Substitutions in a minibinder against a barstar domain-containing protein

Target, a barstar (barnase inhibitor) domain-containing protein: MTRNGQTTLQRQLRRGGALDHDGLDKQAVVDATRELGMSLLVADCDRARSRSAVLRAIAKAVDFPEYFGGNLDALYDCLCDTVLDHKTGIVLWLYRLHSGDPALHEDSNLIDGVCADTAEFARENGRVFAYVIEHAGRHPDPEPGVAAAPYGEA

Starting binder, 92 residues: SIYDELKKELAQIEMELHARMDEFAAEGTPRAAFLKGMAGGIVRLIRMALDIITEIEQAREAGNTELEEAFEEELEEELEDLIERLEEFLSN

Structure prediction before any mutation:
């Protein structure tokens, strides 16, 4: 807490948005979320090989409403509701998302966009939404129009 | 389809859980609220299982054997989770 948030991780969490997975220690995130009174929610995407399976993994991690139909507009609405249900906010960790799978590449980028939009919604409503996308693999070059960086960023 | 009986059973369980949730809401105690929450979680798992079944049927109709097999594996895991949650709910 020295210098009012000197730890880079705690400052990034309070600001919300994407955290770079490269060099990120999961235990440090666990500890920082606990100190900040946030909830860390882990979506296990390791076996998810379709958009719908990824969305169900996220839905299980955040306890989505019973009528969640597994589409991206519903994902945004449900993440925003989840953010408002937590007193400080949440950290969503997408564990081993198969972004390099041709079946999931576009959907992975769209899900990243939904998370970024949710982070903006959270900030506008006095909450925090931060997220980590842990990719199951790494592509050497990002697709055009994708806000991606070297390993661990998206 | 070969899932018709399973879909019927899942729908019946969902209907019974909704009836129990209404009873818990009327009771209004902290324990009833806890049980209502458990039942709601199970209803969500049932809805996911029904969606997965629909996707299995669509993948089969499209001839996408790899996707069909992936959804079938996911359904198996979902049903195992559902059974565990139902057993926990019924033990309370």
């Amino acid at each position: 807490m020295t210098r009012n948030g000197q730890t880079t991780l705690q400052r990034q969490l309070r600001r919300g948005g994407a955290l770079d997975h490269d060099g990120l220690d999961k235990q440090a995130v666990v500890d920082a979320t606990r100190e900040l009174g946030m909830s860390l929610l882990v979506a296990d995407c390791d076996r998810a090989r379709s958009r719908s399976a990824v969305l169900r993994a996220i839905a299980k991690a955040v306890d989505f409403p019973e009528y969640f139909g597994g589409n991206l507009d519903a994902l945004y609405d449900c993440l925003c509701d989840t953010v408002l249900d937590h007193k400080t906010g949440i950290v969503l960790w997408l564990y081993r998302l198969h972004s390099g799978d041709p079946a999931l590449h576009e959907d992975s980028n769209l899900i990243d966009g939904v998370c970024a939009d949710t982070a903006e919604f959270a900030r506008e409503n006095g909450r925090v939404f931060a997220y980590v996308i842990e990719h199951a693999g790494r592509h050497p070059d990002p697709e055009p129009g994708v806000a991606a960086a070297p390993y661990g960023e998206a | 389809s070969i899932y018709d009986e399973l879909k019927k059973e899942l729908a019946q369980i969902e209907m019974e859980l909704h009836a129990r949730m209404d009873e818990f809401a009327a009771e209004g105690t902290p324990r009833a609220a806890f049980l209502k929450g458990m039942a709601g979680g199970i209803v969500r798992l049932i809805r996911m299982a029904l969606d997965i079944i629909t996707e299995i049927e669509q993948a089969r109709e499209a001839g996408n054997t790899e996707l069909e097999e992936a959804f079938e594996e996911e359904l198996e895991e979902e049903l195992e989770d559902l059974i565990e949650r139902l057993e926990e709910f019924l033990s309370n």

The target's site combines helical residues S52, A53, R56, A59 and K60 with loop residues R47, R49, S50, D63 through Y67, and G69. Binder helices 2 and 3 face it. Nothing here is assayed: a model predicts every structure and every effect on binding. The starting binder is the first running best, and residues are the binder's unless assigned to the target.

Design 1. In helix 2, I42 has no steady target contact, L45 rests against target K60, and M48 lies across target R56, A59 and K60. Are I42->M, L45->I and M48->N bad news for predicted binding? Result: Yes, very bad news. The binder cannot be placed reliably. A short, polar asparagine may cover the target's side-chain carbons less well than methionine does, though its effect is not isolated.

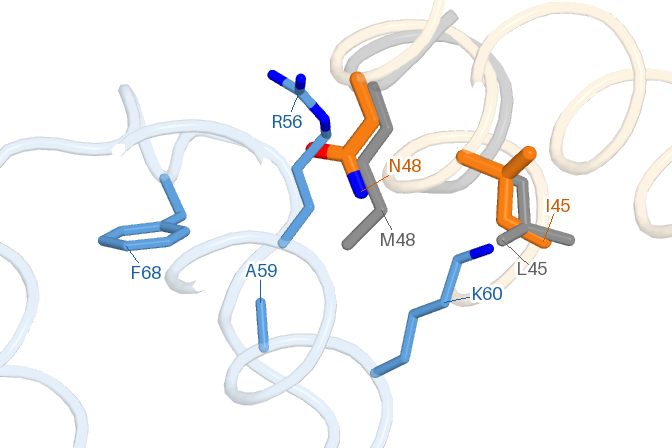
M48->N and L45->I on the earlier pose near target R56, A59 and K60, with old side chains gray, new ones orange and target residues blue. The close-ups each come from a single predicted structure, whose polar contacts are dashed; the text follows the consensus of the predictions, so the two can differ.

Design 2. A26 in helix 1 has no lasting partner, while M48 covers target R56, A59 and K60. Is the A26->E, M48->N variant a predicted improvement or regression? Result: A large regression, with no dependable pose. Asparagine at 48 is common to both losses, making it the likelier cause.

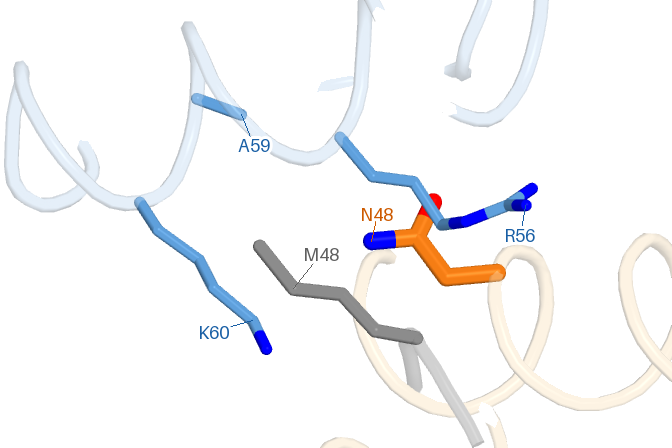
M48->N beside target R56, A59 and K60.

Design 3. In helix 2, R44 forms a salt bridge with target D63, hydrogen-bonds to the target F64 backbone and touches target P65 and E66. M48 covers target R56, A59 and K60, and E55 bonds to target S52 and R56. Is predicted binding worse or better with R44->L, M48->I and E55->D? Result: Better, and all three carry forward. The pose shifts, setting L44 against target D63 and Y67, and I48 against target R56, K60 and Y67. D55 keeps the hydrogen bond to target S52 and the salt bridge to target R56, which now also pairs with D51. Nonpolar contact with the tyrosine ring and another acid beside the arginine plausibly help, but no single substitution can take the credit.

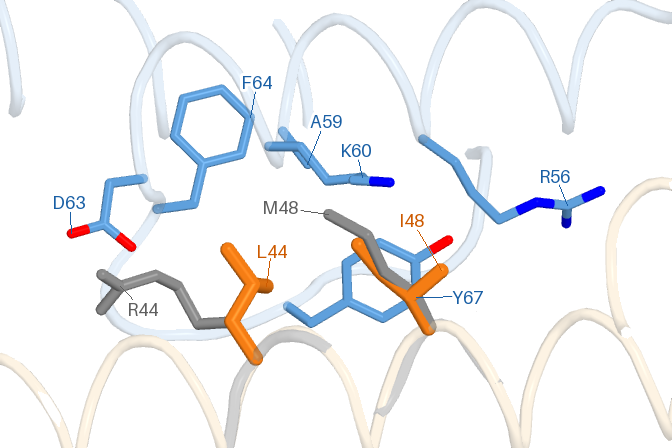
R44->L and M48->I near target R56, K60, D63 and Y67, with the old binder laid onto the new pose.

Design 4. L44 touches target D63 and Y67, D55 bonds to target S52 and R56, and F71 in helix 3 leans on target S50. How do L44->K, D55->T and F71->L affect the binder? Result: It is predicted to fall far below the running best, and its placement is uncertain. Threonine cannot form a salt bridge, and leucine offers less surface than phenylalanine; either could contribute, as could the lysine.

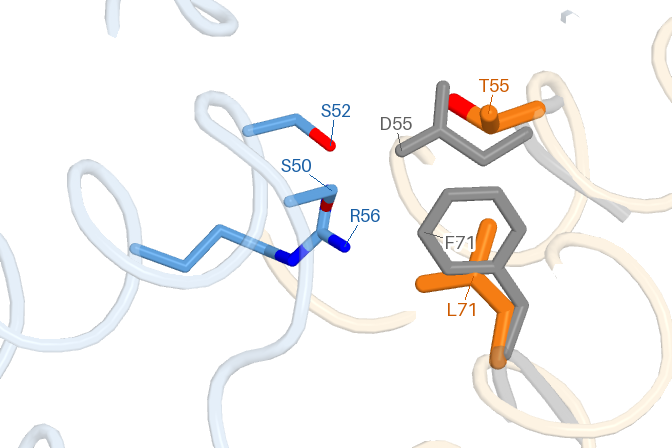
D55->T and F71->L on the earlier pose near target S50, S52 and R56.

Design 5. In helix 3, F71 meets target S50 and D81 pairs with target K60. True or false: F71->R with D81->E changes predicted binding very little? Result: False; it deteriorates sharply, leaving no trustworthy pose. Glutamate preserves the charge at 81, so suspicion falls on arginine, which brings positive charge toward target R49 and R56.

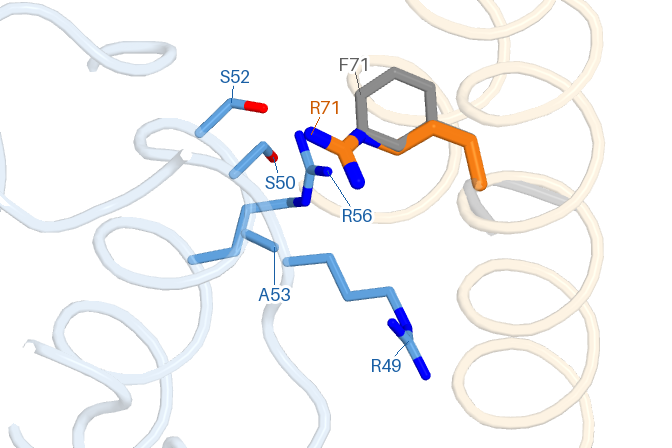
F71->R on the earlier pose near target R49, S50 and R56.

Design 6. L44 touches target D63 and Y67. D51 in helix 2 pairs with target R56 and both touches and hydrogen-bonds to target Y67, while loop residue N64 has no steady contact. Is the L44->R, D51->I, N64->D variant predicted to outperform the running best? Result: No; it underperforms badly and cannot be positioned with confidence. The starting binder accommodates R44, so losing the polar bonds of D51 seems the stronger explanation.

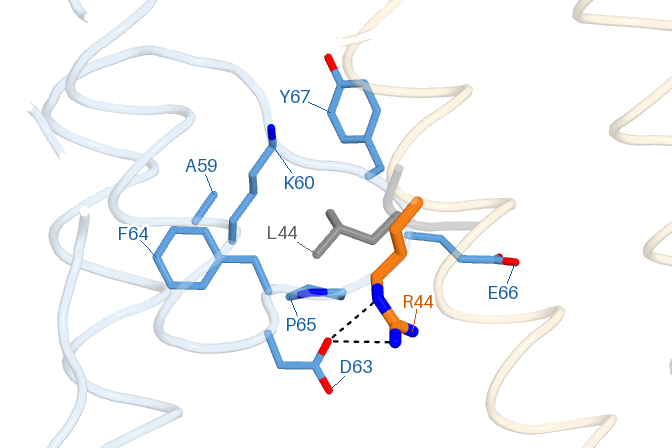
L44->R beside target D63, F64 and Y67.

Design 7. D51 and D55 share target R56 and hydrogen-bond to target Y67 and S52, respectively; N64 has no regular partner. Are D51->V, D55->K and N64->D bad news for predicted binding? Result: Yes, very much so. No reliable complex emerges, probably because target R56 loses both acids and faces a like-charged lysine.

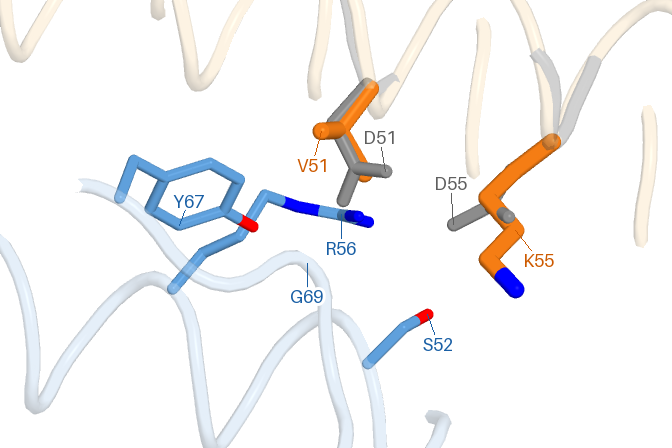
D51->V and D55->K on the earlier pose near target S52, R56 and Y67.

Design 8. F71 rests on target S50, and D81 forms a salt bridge with target K60. Is the F71->Y, D81->Q variant a predicted improvement or regression? Result: A large improvement, and both carry forward. In a shifted pose, Y71 still lies against target S50 and now hydrogen-bonds to it, while Q81 hydrogen-bonds to target K60. Tyrosine plausibly suits the serine by adding a hydroxyl while keeping the ring, though the two substitutions are not tested separately.

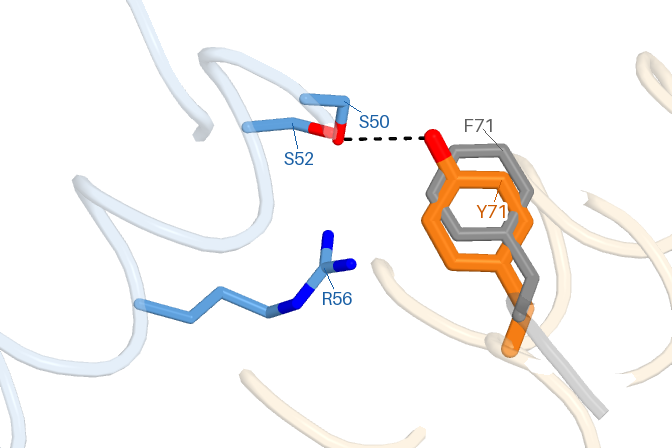
F71->Y beside target S50, S52 and R56.

Design 9. G41 in helix 2 only grazes target D63, I48 contacts target R56, K60 and Y67, and D55 bonds to target S52 and R56. Is predicted binding worse or better with G41->Y, I48->Q and D55->A? Result: Far worse, with the pose unresolved. Added bulk at 41, polarity at 48 and the missing acid at 55 are all possible causes.

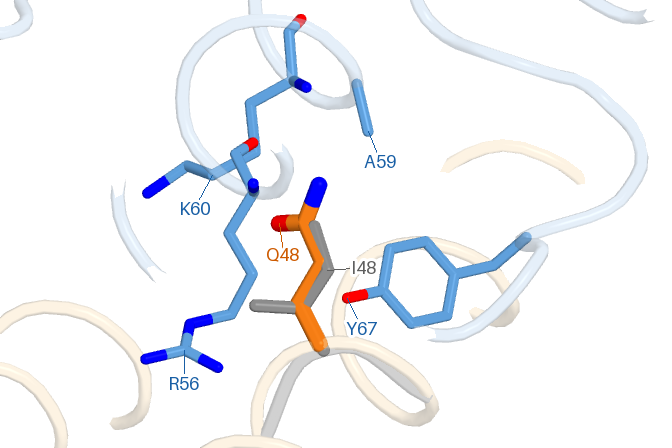
I48->Q on the earlier pose near target R56, K60 and Y67.

Design 10. D55 bonds to target S52 and R56, whereas the binder's E66 in helix 3 makes no steady contact. How does the D55->W, E66->F variant compare with the running best? Result: It is expected to do far worse, and has no dependable placement. Bulky, uncharged tryptophan probably fits poorly where a small acid links serine and arginine.

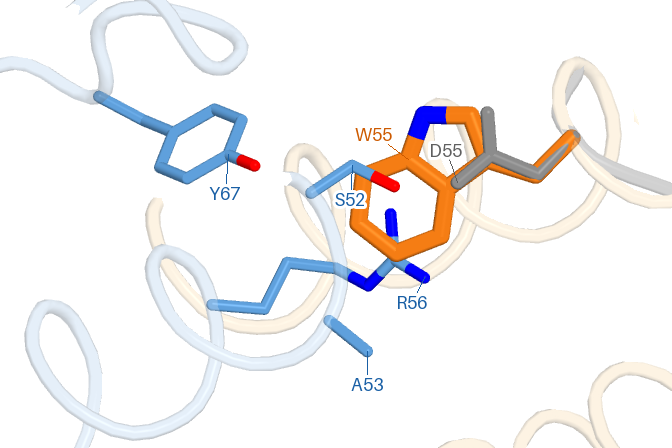
D55->W on the earlier pose near target S52, A53 and R56.

Design 11. I48 lies against target R56, K60 and Y67, and D51 bonds to target R56 and Y67. True or false: I48->N with D51->L changes predicted binding very little? Result: False; it drops steeply, and the pose is uncertain. Making 48 polar and 51 nonpolar reverses the arrangement this patch appears to prefer.

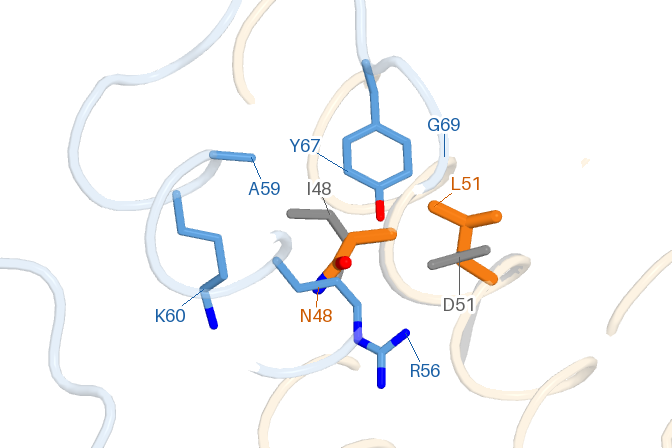
I48->N and D51->L on the earlier pose near target R56, K60 and Y67.

Design 12. D51 bonds to target R56 and Y67. In helix 3, A70 brushes target R49 and E74 pairs with target R56. Is the D51->Y, A70->Y, E74->Y variant predicted to outperform the running best? Result: No; it falls far behind, without a reliable pose. Tyrosines presumably cannot replace the negative charge removed from around target R56.

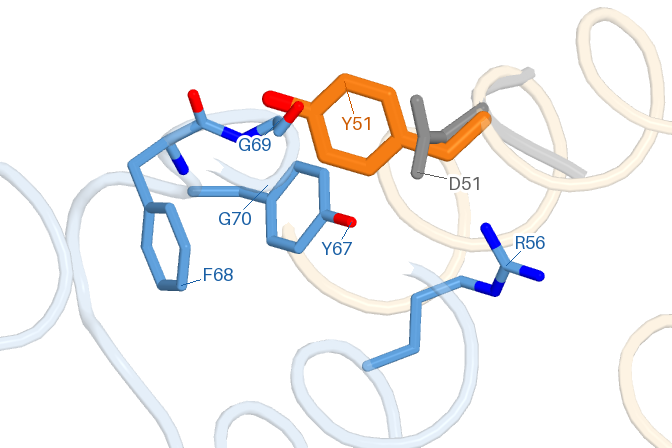
D51->Y on the earlier pose near target R56, Y67 and G69.

Design 13. D55 bonds to target S52 and R56, the binder's E66 lacks a steady partner, and E73 in helix 3 lies against target R47 in a salt bridge. Are D55->L, E66->D and E73->R bad news for predicted binding? Result: Yes, by a wide margin, and placement is unreliable. Leucine forfeits the polar bonds at 55, and R73 may repel target R47.

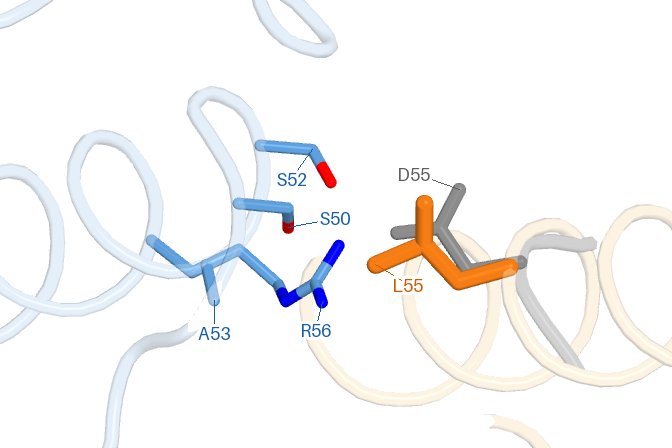
D55->L on the earlier pose near target S52 and R56.

Design 14. I48 touches target R56, K60 and Y67, while Y71 rests on and hydrogen-bonds to target S50. Is the I48->N, Y71->L variant a predicted improvement or regression? Result: A large regression, with no credible pose. Asparagine at 48 again accompanies a loss, though removing the ring and hydroxyl at 71 may also matter.

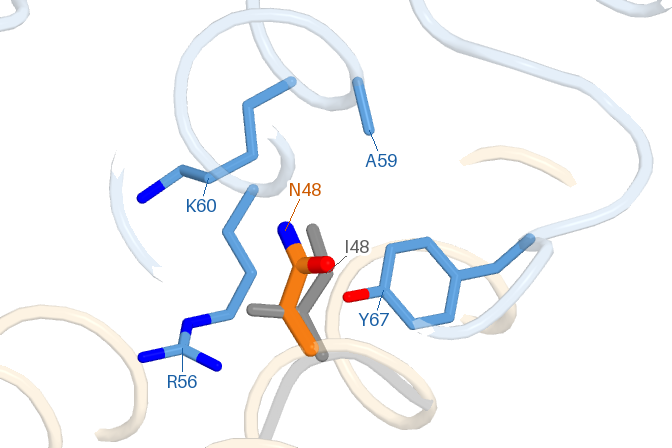
I48->N on the earlier pose near target R56, K60 and Y67.

Design 15. L44 contacts target D63 and Y67, and I48 contacts target R56, K60 and Y67. Is predicted binding worse or better with L44->Q and I48->V? Result: Much worse, and the binder cannot be placed confidently. Polar glutamine and smaller valine may together leave too little nonpolar surface against target Y67.

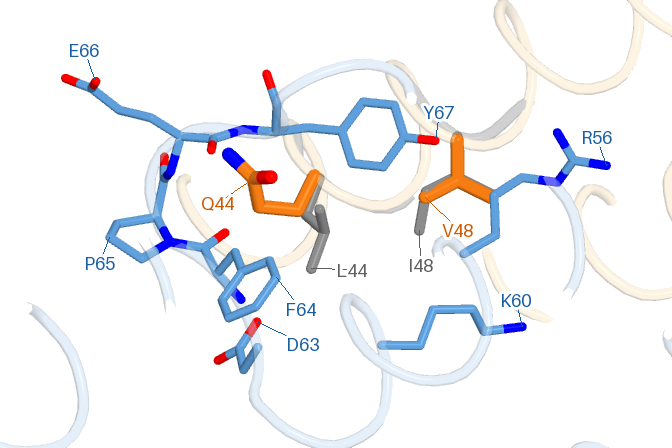
L44->Q and I48->V on the earlier pose near target R56, K60, D63 and Y67.

The overall best is design 8, which carries R44->L, M48->I, E55->D, F71->Y and D81->Q. It is predicted to bind far better than the start, and its interface is modelled with confidence.

Final sequence: SIYDELKKELAQIEMELHARMDEFAAEGTPRAAFLKGMAGGIVLLIRIALDIITDIEQAREAGNTELEEAYEEELEEELEQLIERLEEFLSN

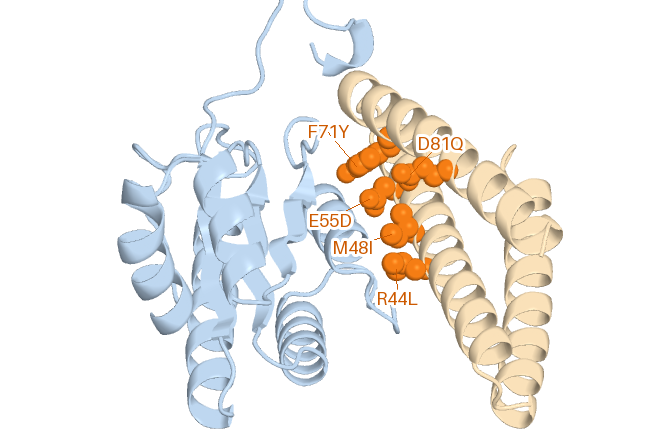
The final complex, with the target pale blue, the binder pale orange and side chains that differ from the start as orange spheres.

The predictions favor acids facing this target's positive charges: D51, D55 and E74 around target R56, E73 at target R47, and E78 at target K60, where neutral Q81 also supplies a hydrogen bond. D51 and D55 additionally hydrogen-bond to target Y67 and S52. Beside them, the favored binder has a nonpolar strip of L44, L45, I48 and I52 over target R56, K60 and Y67, with its own R47 also against that tyrosine. At 71, the predictions favor an aromatic ring that can hydrogen-bond to target S50.

They disfavor removing the acid at 51 or 55, making 48 polar, thinning the nonpolar surface at 44 and 48 together, and placing positive charge at 71 or 73. Because every design combines substitutions, these preferences at single positions remain inferences.